# Designing a minibinder for a tail assembly chaperone

A lysine on a loop of the target, a tail assembly chaperone, marks the site studied here: aromatic and acidic side chains from a 73-residue minibinder gather around it. All structures and binding effects below, however believable, are computed and have not been measured.

Target sequence: MPKLSANAAKAVQETEAVHGGGDFEPLPAGKYLGRLSDVKVRDQLNKHGAPQWSAEFQNLVSTETLEGAPGRQWLELTVPTGSKVPASYTNGPEKWAKYQAMVQGRLNAFFEAFGYTADSDTDEMLNEWAIITLKIETIQQGPKTGELTNRVVDVEAVPEDFDWEAAGVNPMAPNGDDDTF

Starting binder: MITREEYLALPEAEREAIAREYIAAVNEVLMAVREQGPNPSEEALDAAEAFHDRMYAVVGEQWDDLFPDKDDP

Predicted complex (target, then binder):
Amino acid sequence: MPKLSANAAKAVQETEAVHGGGDFEPLPAGKYLGRLSDVKVRDQLNKHGAPQWSAEFQNLVSTETLEGAPGRQWLELTVPTGSKVPASYTNGPEKWAKYQAMVQGRLNAFFEAFGYTADSDTDEMLNEWAIITLKIETIQQGPKTGELTNRVVDVEAVPEDFDWEAAGVNPMAPNGDDDTF
Amino acid sequence: MITREEYLALPEAEREAIAREYIAAVNEVLMAVREQGPNPSEEALDAAEAFHDRMYAVVGEQWDDLFPDKDDP
């Protein structure tokens, strides 16, 4: 007979019951301050056989409203695989090279958003802050087809003149969540 | 390994099951080669990529449906 610990039971009892699945509506499109909390290699390659990374951002704050936003967002990054064109790519070698340059450029933008270079270990970047740009998209495939979701479409450095106090964030806090202004 | 024509002749549920099996096999082979170290051999990469291409030739459109590439123009 499973039984929750006293601390876990208290947390459960203090949380409003969720019926139906617990999905959140997507966040409004726009720019958000976010803390990089994890970078993982996904366990599934893309259709071209390329590795993919998932960069997780949390503690989101709208740059428009300066209000905290719920949930986490993931930036998906494709790892470039070189000039050999896979059978899954049918647009020819010139467009394959442009596609590879684009995925390389997106990775570089990710590293540059934190002031790092692509030869850095991403563990060194954890708990640092960036500006992510969210869009709202319609899910095109799978069981959730037709539903709205967020996509992270850009990442950039926090501007030097960013008002951290107005956003309620202390960027020097060791845990991010514990220290608000 | 079935032919493309045999694959297309199957009911949709069987096509999806075969596609998932082929994708998983390719995923396992390619990830193992790419994780051998900083400089995997060209021969191992070429063999794994040829394996990907053979599997894609049979089940490709189901692969596209299951794992779309949002970066593909």
């Amino acid at each position: 007979m499973p039984k929750l610990s006293a601390n876990a039971a208290k947390a459960v009892q203090e949380t409003e019951a969720v019926h139906g699945g617990g999905d959140f509506e997507p966040l409004p499109a726009g720019k958000y301050l976010g803390r990089l909390s994890d970078v993982k290699v996904r366990d599934q390659l893309n259709k071209h056989g390329a590795p993919q990374w998932s960069a997780e951002f949390q503690n989101l704050v709208s740059t428009e409203t300066l209000e905290g936003a719920p949930g986490r967002q993931w930036l998906e990054l494709t790892v470039p695989t070189g000039s050999k064109v896979p059978a899954s790519y049918t647009n020819g070698p010139e467009k394959w090279a442009k596609y590879q340059a684009m995925v390389q450029g997106r990775l570089n933008a990710f590293f540059e958003a934190f002031g790092y270079t692509a030869d850095s270990d991403t563990d060194e970047m954890l708990n640092e802050w960036a500006i992510i740009t969210l869009k709202i998209e319609t899910i095109q495939q799978g069981p959730k087809t037709g539903e709205l979701t967020n996509r992270v479409v850009d990442v950039e450095a926090v501007p030097e003149d960013f008002d951290w106090e107005a956003a309620g964030v202390n960027p020097m806090a060791p845990n991010g969540d514990d220290d608000t202004f | 390994m079935i032919t493309r024509e045999e694959y297309l002749a199957l009911p949709e549920a069987e096509r999806e099951a075969i596609a998932r099996e082929y994708i998983a096999a390719v995923n396992e082979v390619l990830m193992a080669v790419r994780e051998q170290g900083p400089n995997p051999s060209e021969e191992a990469l070429d063999a794994a990529e040829a394996f990907h291409d053979r599997m894609y030739a049979v089940v490709g459109e189901q692969w596209d449906d299951l794992f779309p590439d949002k970066d593909d123009p």

That lysine is Lys47, in the target loop running from Arg42 to Pro51. The binder's second and third helices lie against this loop, and the third also reaches a loop bearing the target's Lys84, Ala87 and Ser88. The binder's acidic tail extends toward the target's Tyr99, Arg106 and Arg151.

Each design is compared with the reference, the best design so far, which at first is the starting binder.

## 1. Glu49Asp

Binder Glu49, in the third helix, forms a salt bridge with target Lys84. What happens when the acid is one carbon shorter?

Result: The design is predicted to bind far worse, and the edit is dropped. No reliable complex emerges, so new contacts cannot be read. Since the charge is unchanged, reach toward Lys84 may matter, as may aspartate's lower helix propensity.

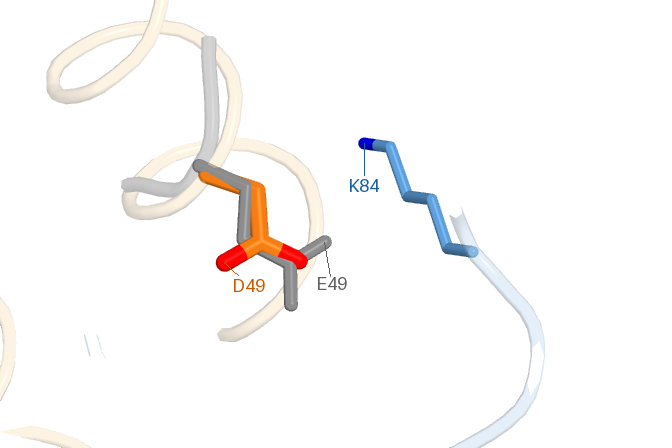
Glu49Asp beside target Lys84, with the old side chain in gray, the new one in orange and the target in blue. These views use one predicted model apiece and draw its polar contacts as dashes; a bond that most other predictions lack is treated as absent in the text.

## 2. His52Met

Binder His52, in the third helix, hydrogen-bonds to the backbone of target Lys47 and rests against target His48. How does a flexible, nonpolar methionine compare?

Result: It underperforms badly in silico and is set aside. The binder's placement becomes uncertain, plausibly because methionine cannot supply the ring's hydrogen bond.

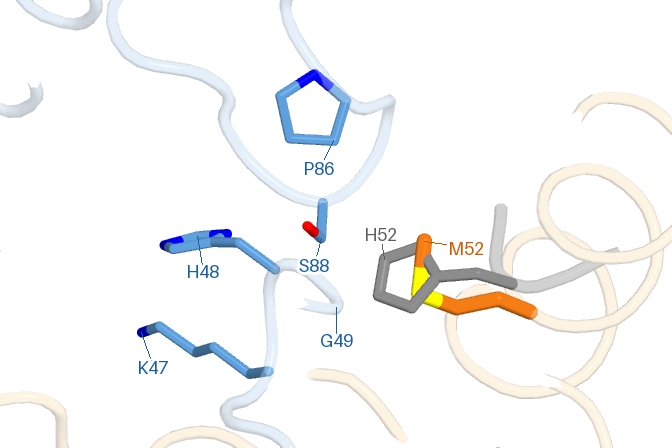
His52Met with target Lys47, His48, Gly49, Pro86 and Ser88.

## 3. His52Leu and Asp65Gln

Leucine now replaces the histidine that meets target Lys47 and His48. Later in the same helix, binder Asp65, which only grazes target Gln141, becomes glutamine. What does the pair do?

Result: The pair is predicted to be very harmful, so the starting binder remains the reference. There is no dependable structure and the edits are not separated, but the outcome fits a need for histidine's polar ring at position 52.

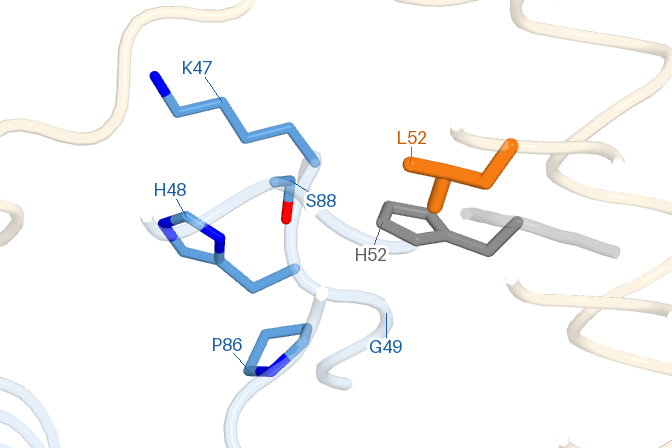
His52Leu with target Lys47, His48, Gly49, Pro86 and Ser88.

## 4. Arg34Tyr and Pro40Ile

Binder Arg34, in the second helix, hydrogen-bonds to the backbone of target Gly49 and touches target Pro51. Binder Pro40 sits in a loop without lasting target contact. How do tyrosine and isoleucine fare in their places?

Result: This design is predicted to bind better and becomes the reference, carrying both edits forward. Tyr34 gives up the hydrogen bond but lies against target Leu45 as well as Pro51, while Ile40 stays out of the interface. An aromatic ring probably suits that nonpolar patch, although the loop edit may also contribute.

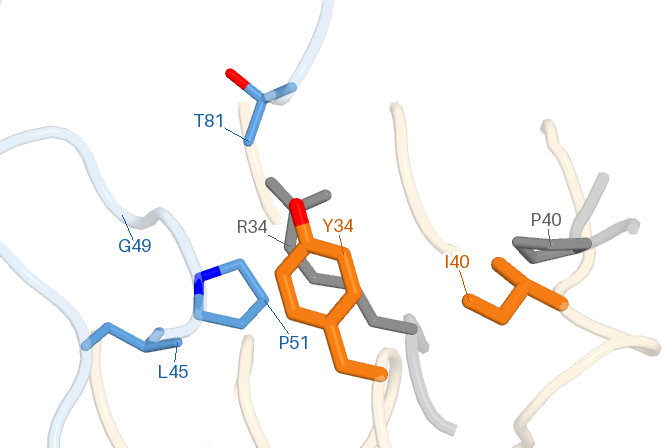
Arg34Tyr and Pro40Ile, shown with target Leu45, Gly49, Pro51 and Thr81.

## 5. Leu30Lys

Binder Leu30, in the second helix, nestles against target Leu45 and Gly49. What follows from putting a lysine there?

Result: The edit is predicted to impair binding and is not kept. No clear bound arrangement appears; a likely cost is bringing a charge against the target's nonpolar Leu45.

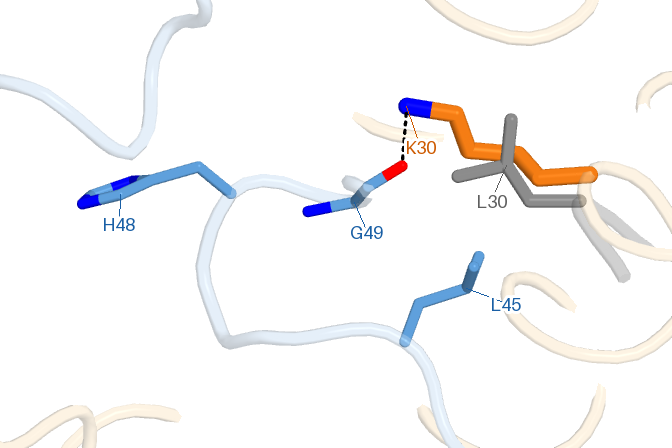
Leu30Lys with target Leu45, His48 and Gly49.

## 6. Tyr56Gln

From the third helix, binder Tyr56 covers target Ala87 and Ser88. What is the effect of a smaller, polar glutamine?

Result: The design is a much poorer predicted binder, and Tyr56 stays. The complex is too uncertain to inspect, but glutamine presumably lacks the broad, flat surface that the ring offers this loop.

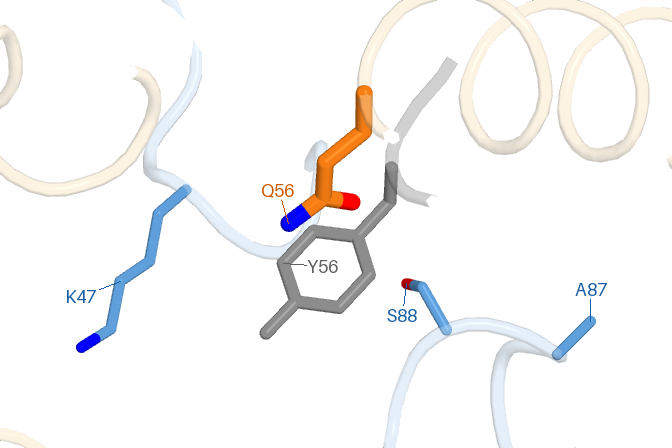
Tyr56Gln with target Lys47, Ala87 and Ser88.

## 7. Asp64Met and Leu66Ser

Near the end of the third helix, binder Asp64 makes a salt bridge with target Lys47, and binder Leu66 brushes target Gln141. What if the first turns nonpolar and the second polar?

Result: Predicted binding is far worse, and neither edit is kept. The binder finds no convincing position. Removing a charge partner of Lys47 is a reasonable explanation, though this design cannot divide the cost between the edits.

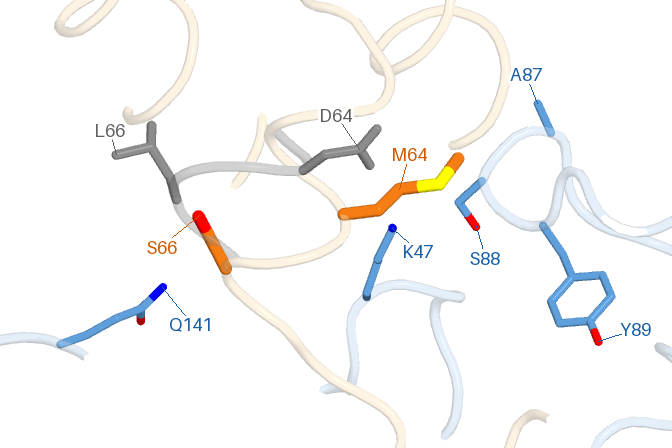
Asp64Met and Leu66Ser laid onto the earlier design's pose, with target Lys47, Ala87, Ser88, Tyr89 and Gln141.

## 8. Tyr34Lys and Asp64Gln

Binder Tyr34 lies on target Leu45 and Pro51, while binder Asp64 pairs with target Lys47. How does the design respond to a lysine for the ring and a neutral amide for the acid?

Result: It underperforms the reference by a wide margin in silico and is discarded. With no trustworthy structure, either lost ring packing or the lost salt bridge could be responsible, or both.

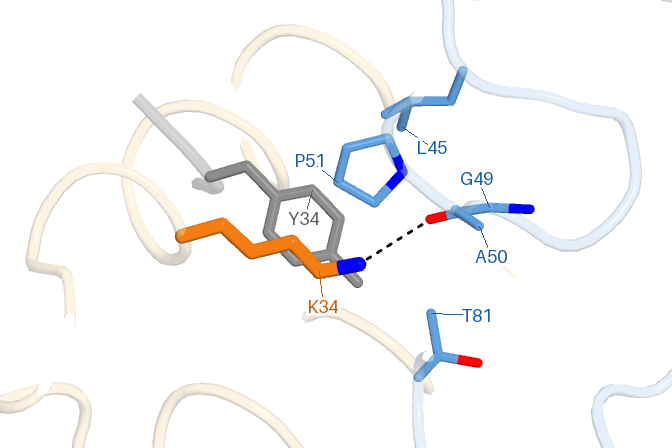
Tyr34Lys with target Leu45, Gly49, Ala50, Pro51 and Thr81.

## 9. Met31Lys and Asp72Ile

Binder Met31, in the second helix, presses on target Leu45. In the tail, binder Asp72 only skims target His48, Tyr89 and Tyr99. What comes of adding a charge at the first position and removing one at the second?

Result: Together the edits are predicted to impair binding severely, and the reference stands. New contacts cannot be assigned. As in design 5, lysine beside Leu45 may be unfavorable, but the tail edit could share the blame.

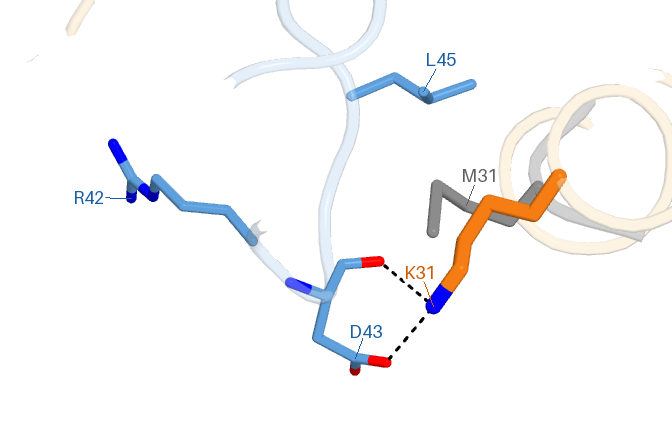
Met31Lys with target Arg42, Asp43 and Leu45.

## 10. Phe67Leu

Binder Phe67, just past the third helix, leans on target Gln44. How does a smaller, branched leucine do?

Result: The edit is predicted to be helpful and joins the reference. Leu67 touches both Gln44 and Lys47 of the target. Elsewhere, binder Trp63 gains a hydrogen bond to the Lys47 backbone, while binder Asp71 loses its salt bridge with target Arg151. The smaller side chain may let the binder settle more closely around Lys47.

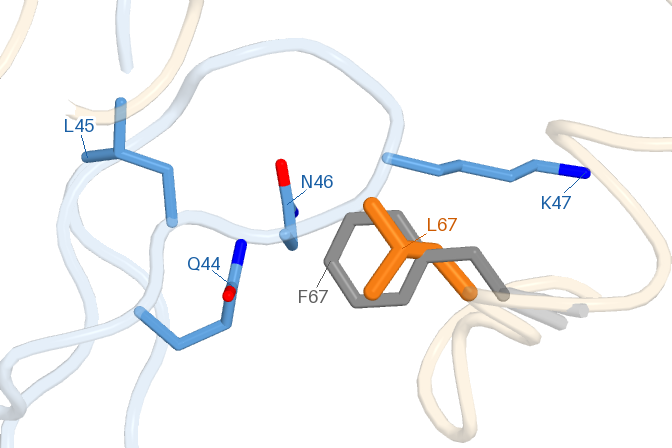
Phe67Leu with target Gln44, Leu45, Asn46 and Lys47.

## 11. Asp71Tyr

In the tail, binder Asp71 hydrogen-bonds to target Thr78 and contacts target Tyr99. What does a large aromatic side chain do here?

Result: The edit is predicted to be harmless but brings no clear gain, so Asp71 stays. Tyr71 lies against target Arg42 and Glu76 instead. Binder Asp72 gains a hydrogen bond to target Tyr99, and binder Pro73 meets target Met102. The tail seems to trade one set of contacts for another of similar worth.

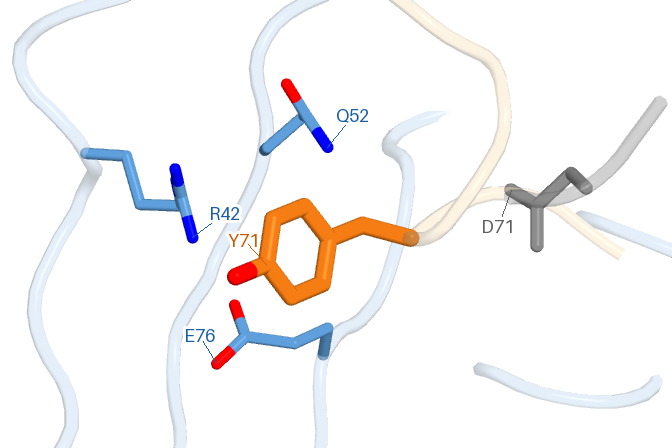
Asp71Tyr, with the old binder laid onto the new pose, beside target Arg42, Gln52 and Glu76.

## 12. Asp65Arg

In the current reference, binder Asp65 in the third helix hydrogen-bonds through its backbone to target Gln141. What happens when its charge is reversed?

Result: The design outperforms the reference in silico and takes its place. Arg65 makes only glancing contact with Gln141, so the contacts do not explain the gain. One possibility is reduced repulsion within this acidic stretch of the binder.

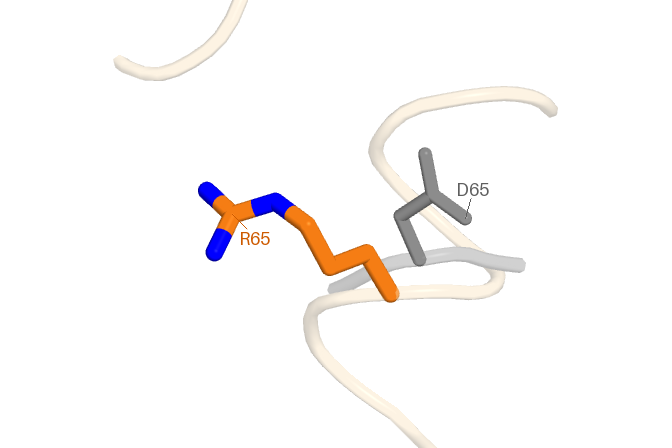
Asp65Arg, with no target residue close enough to be drawn.

## 13. Leu66Ser

Binder Leu66, at the end of the third helix, scarcely reaches target Gln141. What does serine do here as a single edit?

Result: This design is a poorer predicted binder, so Leu66 is retained. Ser66 has no persistent target contact, and binder Tyr34 loses its packing against target Leu45. The effect may be indirect, with leucine supporting the helix or the binder's fold.

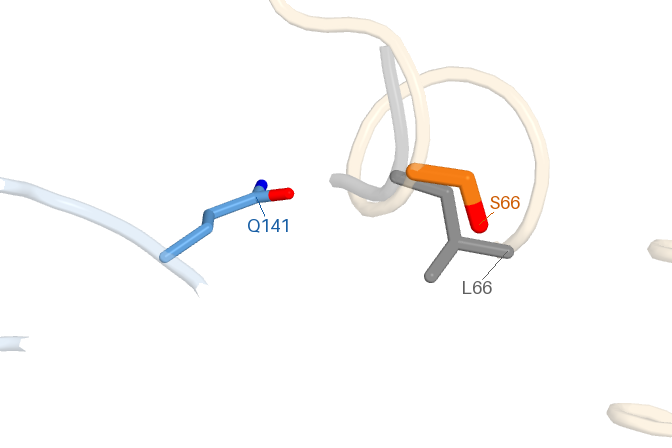
Leu66Ser with target Gln141.

## 14. Asn27Gln

Binder Asn27, in the second helix, hydrogen-bonds to target Gln44 and to the backbone of target Asp43 and Leu45, while fitting against Gln44 and Leu45. How does the same amide fare on a longer side chain?

Result: The design is predicted to bind worse and is not adopted. Gln27 keeps the packing and the bond to Leu45 but loses those to Asp43 and Gln44. Binder Met31 picks up contact with Asp43, while binder Tyr34 parts from Leu45. Asparagine's shorter reach appears to match this loop more closely.

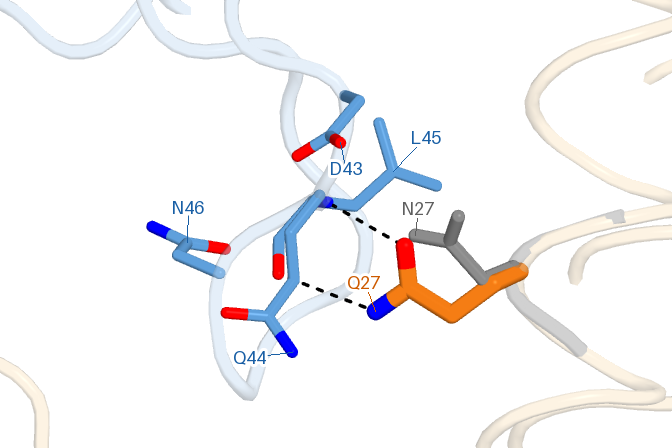
Asn27Gln with target Asp43, Gln44, Leu45 and Asn46.

## 15. Pro68Asn and Asp69Ser

In the tail, binder Pro68 rests on target Gln141, and binder Asp69 touches target Lys47 and hydrogen-bonds to target Tyr99. What happens when both become neutral, polar residues?

Result: The pair is predicted to be harmful, leaving the reference unchanged. Asn68 still meets Gln141, but Ser69 loses the hydrogen bond and hardly reaches Lys47. Binder Lys70 also loses its salt bridge with target Glu137, and binder Tyr34 its contact with target Leu45. Losing either proline's stiffness or aspartate's anchoring could loosen the tail.

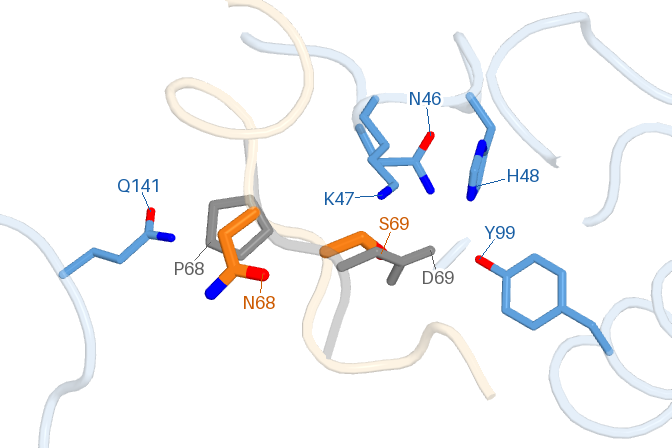
Pro68Asn and Asp69Ser with target Asn46, Lys47, His48, Tyr99 and Gln141.

## The best design

Design 12 ranks highest and is predicted to bind far better than the starting binder, with a confidently modelled interface. It carries Arg34Tyr, Pro40Ile, Asp65Arg and Phe67Leu.

Its sequence: MITREEYLALPEAEREAIAREYIAAVNEVLMAVYEQGPNISEEALDAAEAFHDRMYAVVGEQWDRLLPDKDDP

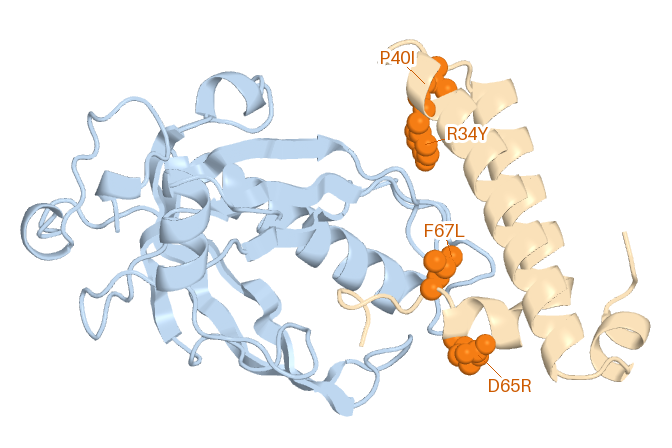
The whole final complex, with the target in pale blue, the binder in pale orange and side chains that differ from the start as orange spheres.

## What this target wants from a binder

The predictions favor a close fit around the target's Leu45 and Lys47. Near Leu45, that means a short amide at binder position 27 to bond with the backbone, and nonpolar or aromatic side chains at 30, 31 and 34. Around Lys47, they favor binder His52 and Trp63 as backbone partners, an acid at 64 and leucine over phenylalanine at 67. Evidence for positions 31, 34 and 64 comes from paired edits, and that for Trp63 from contacts alone.

At the neighboring target loop, the predictions favor binder Glu49 opposite Lys84 and the ring of binder Tyr56 over Ala87 and Ser88. They also prefer the binder's Arg65 and Leu66, despite little direct contact, and its Pro68 and Asp69 as a pair, while position 71 accepts aspartate or tyrosine. They argue against lysines beside target Leu45, nonpolar replacements for binder His52, and changing side-chain length at binder positions 27 and 49, even when the functional group is preserved.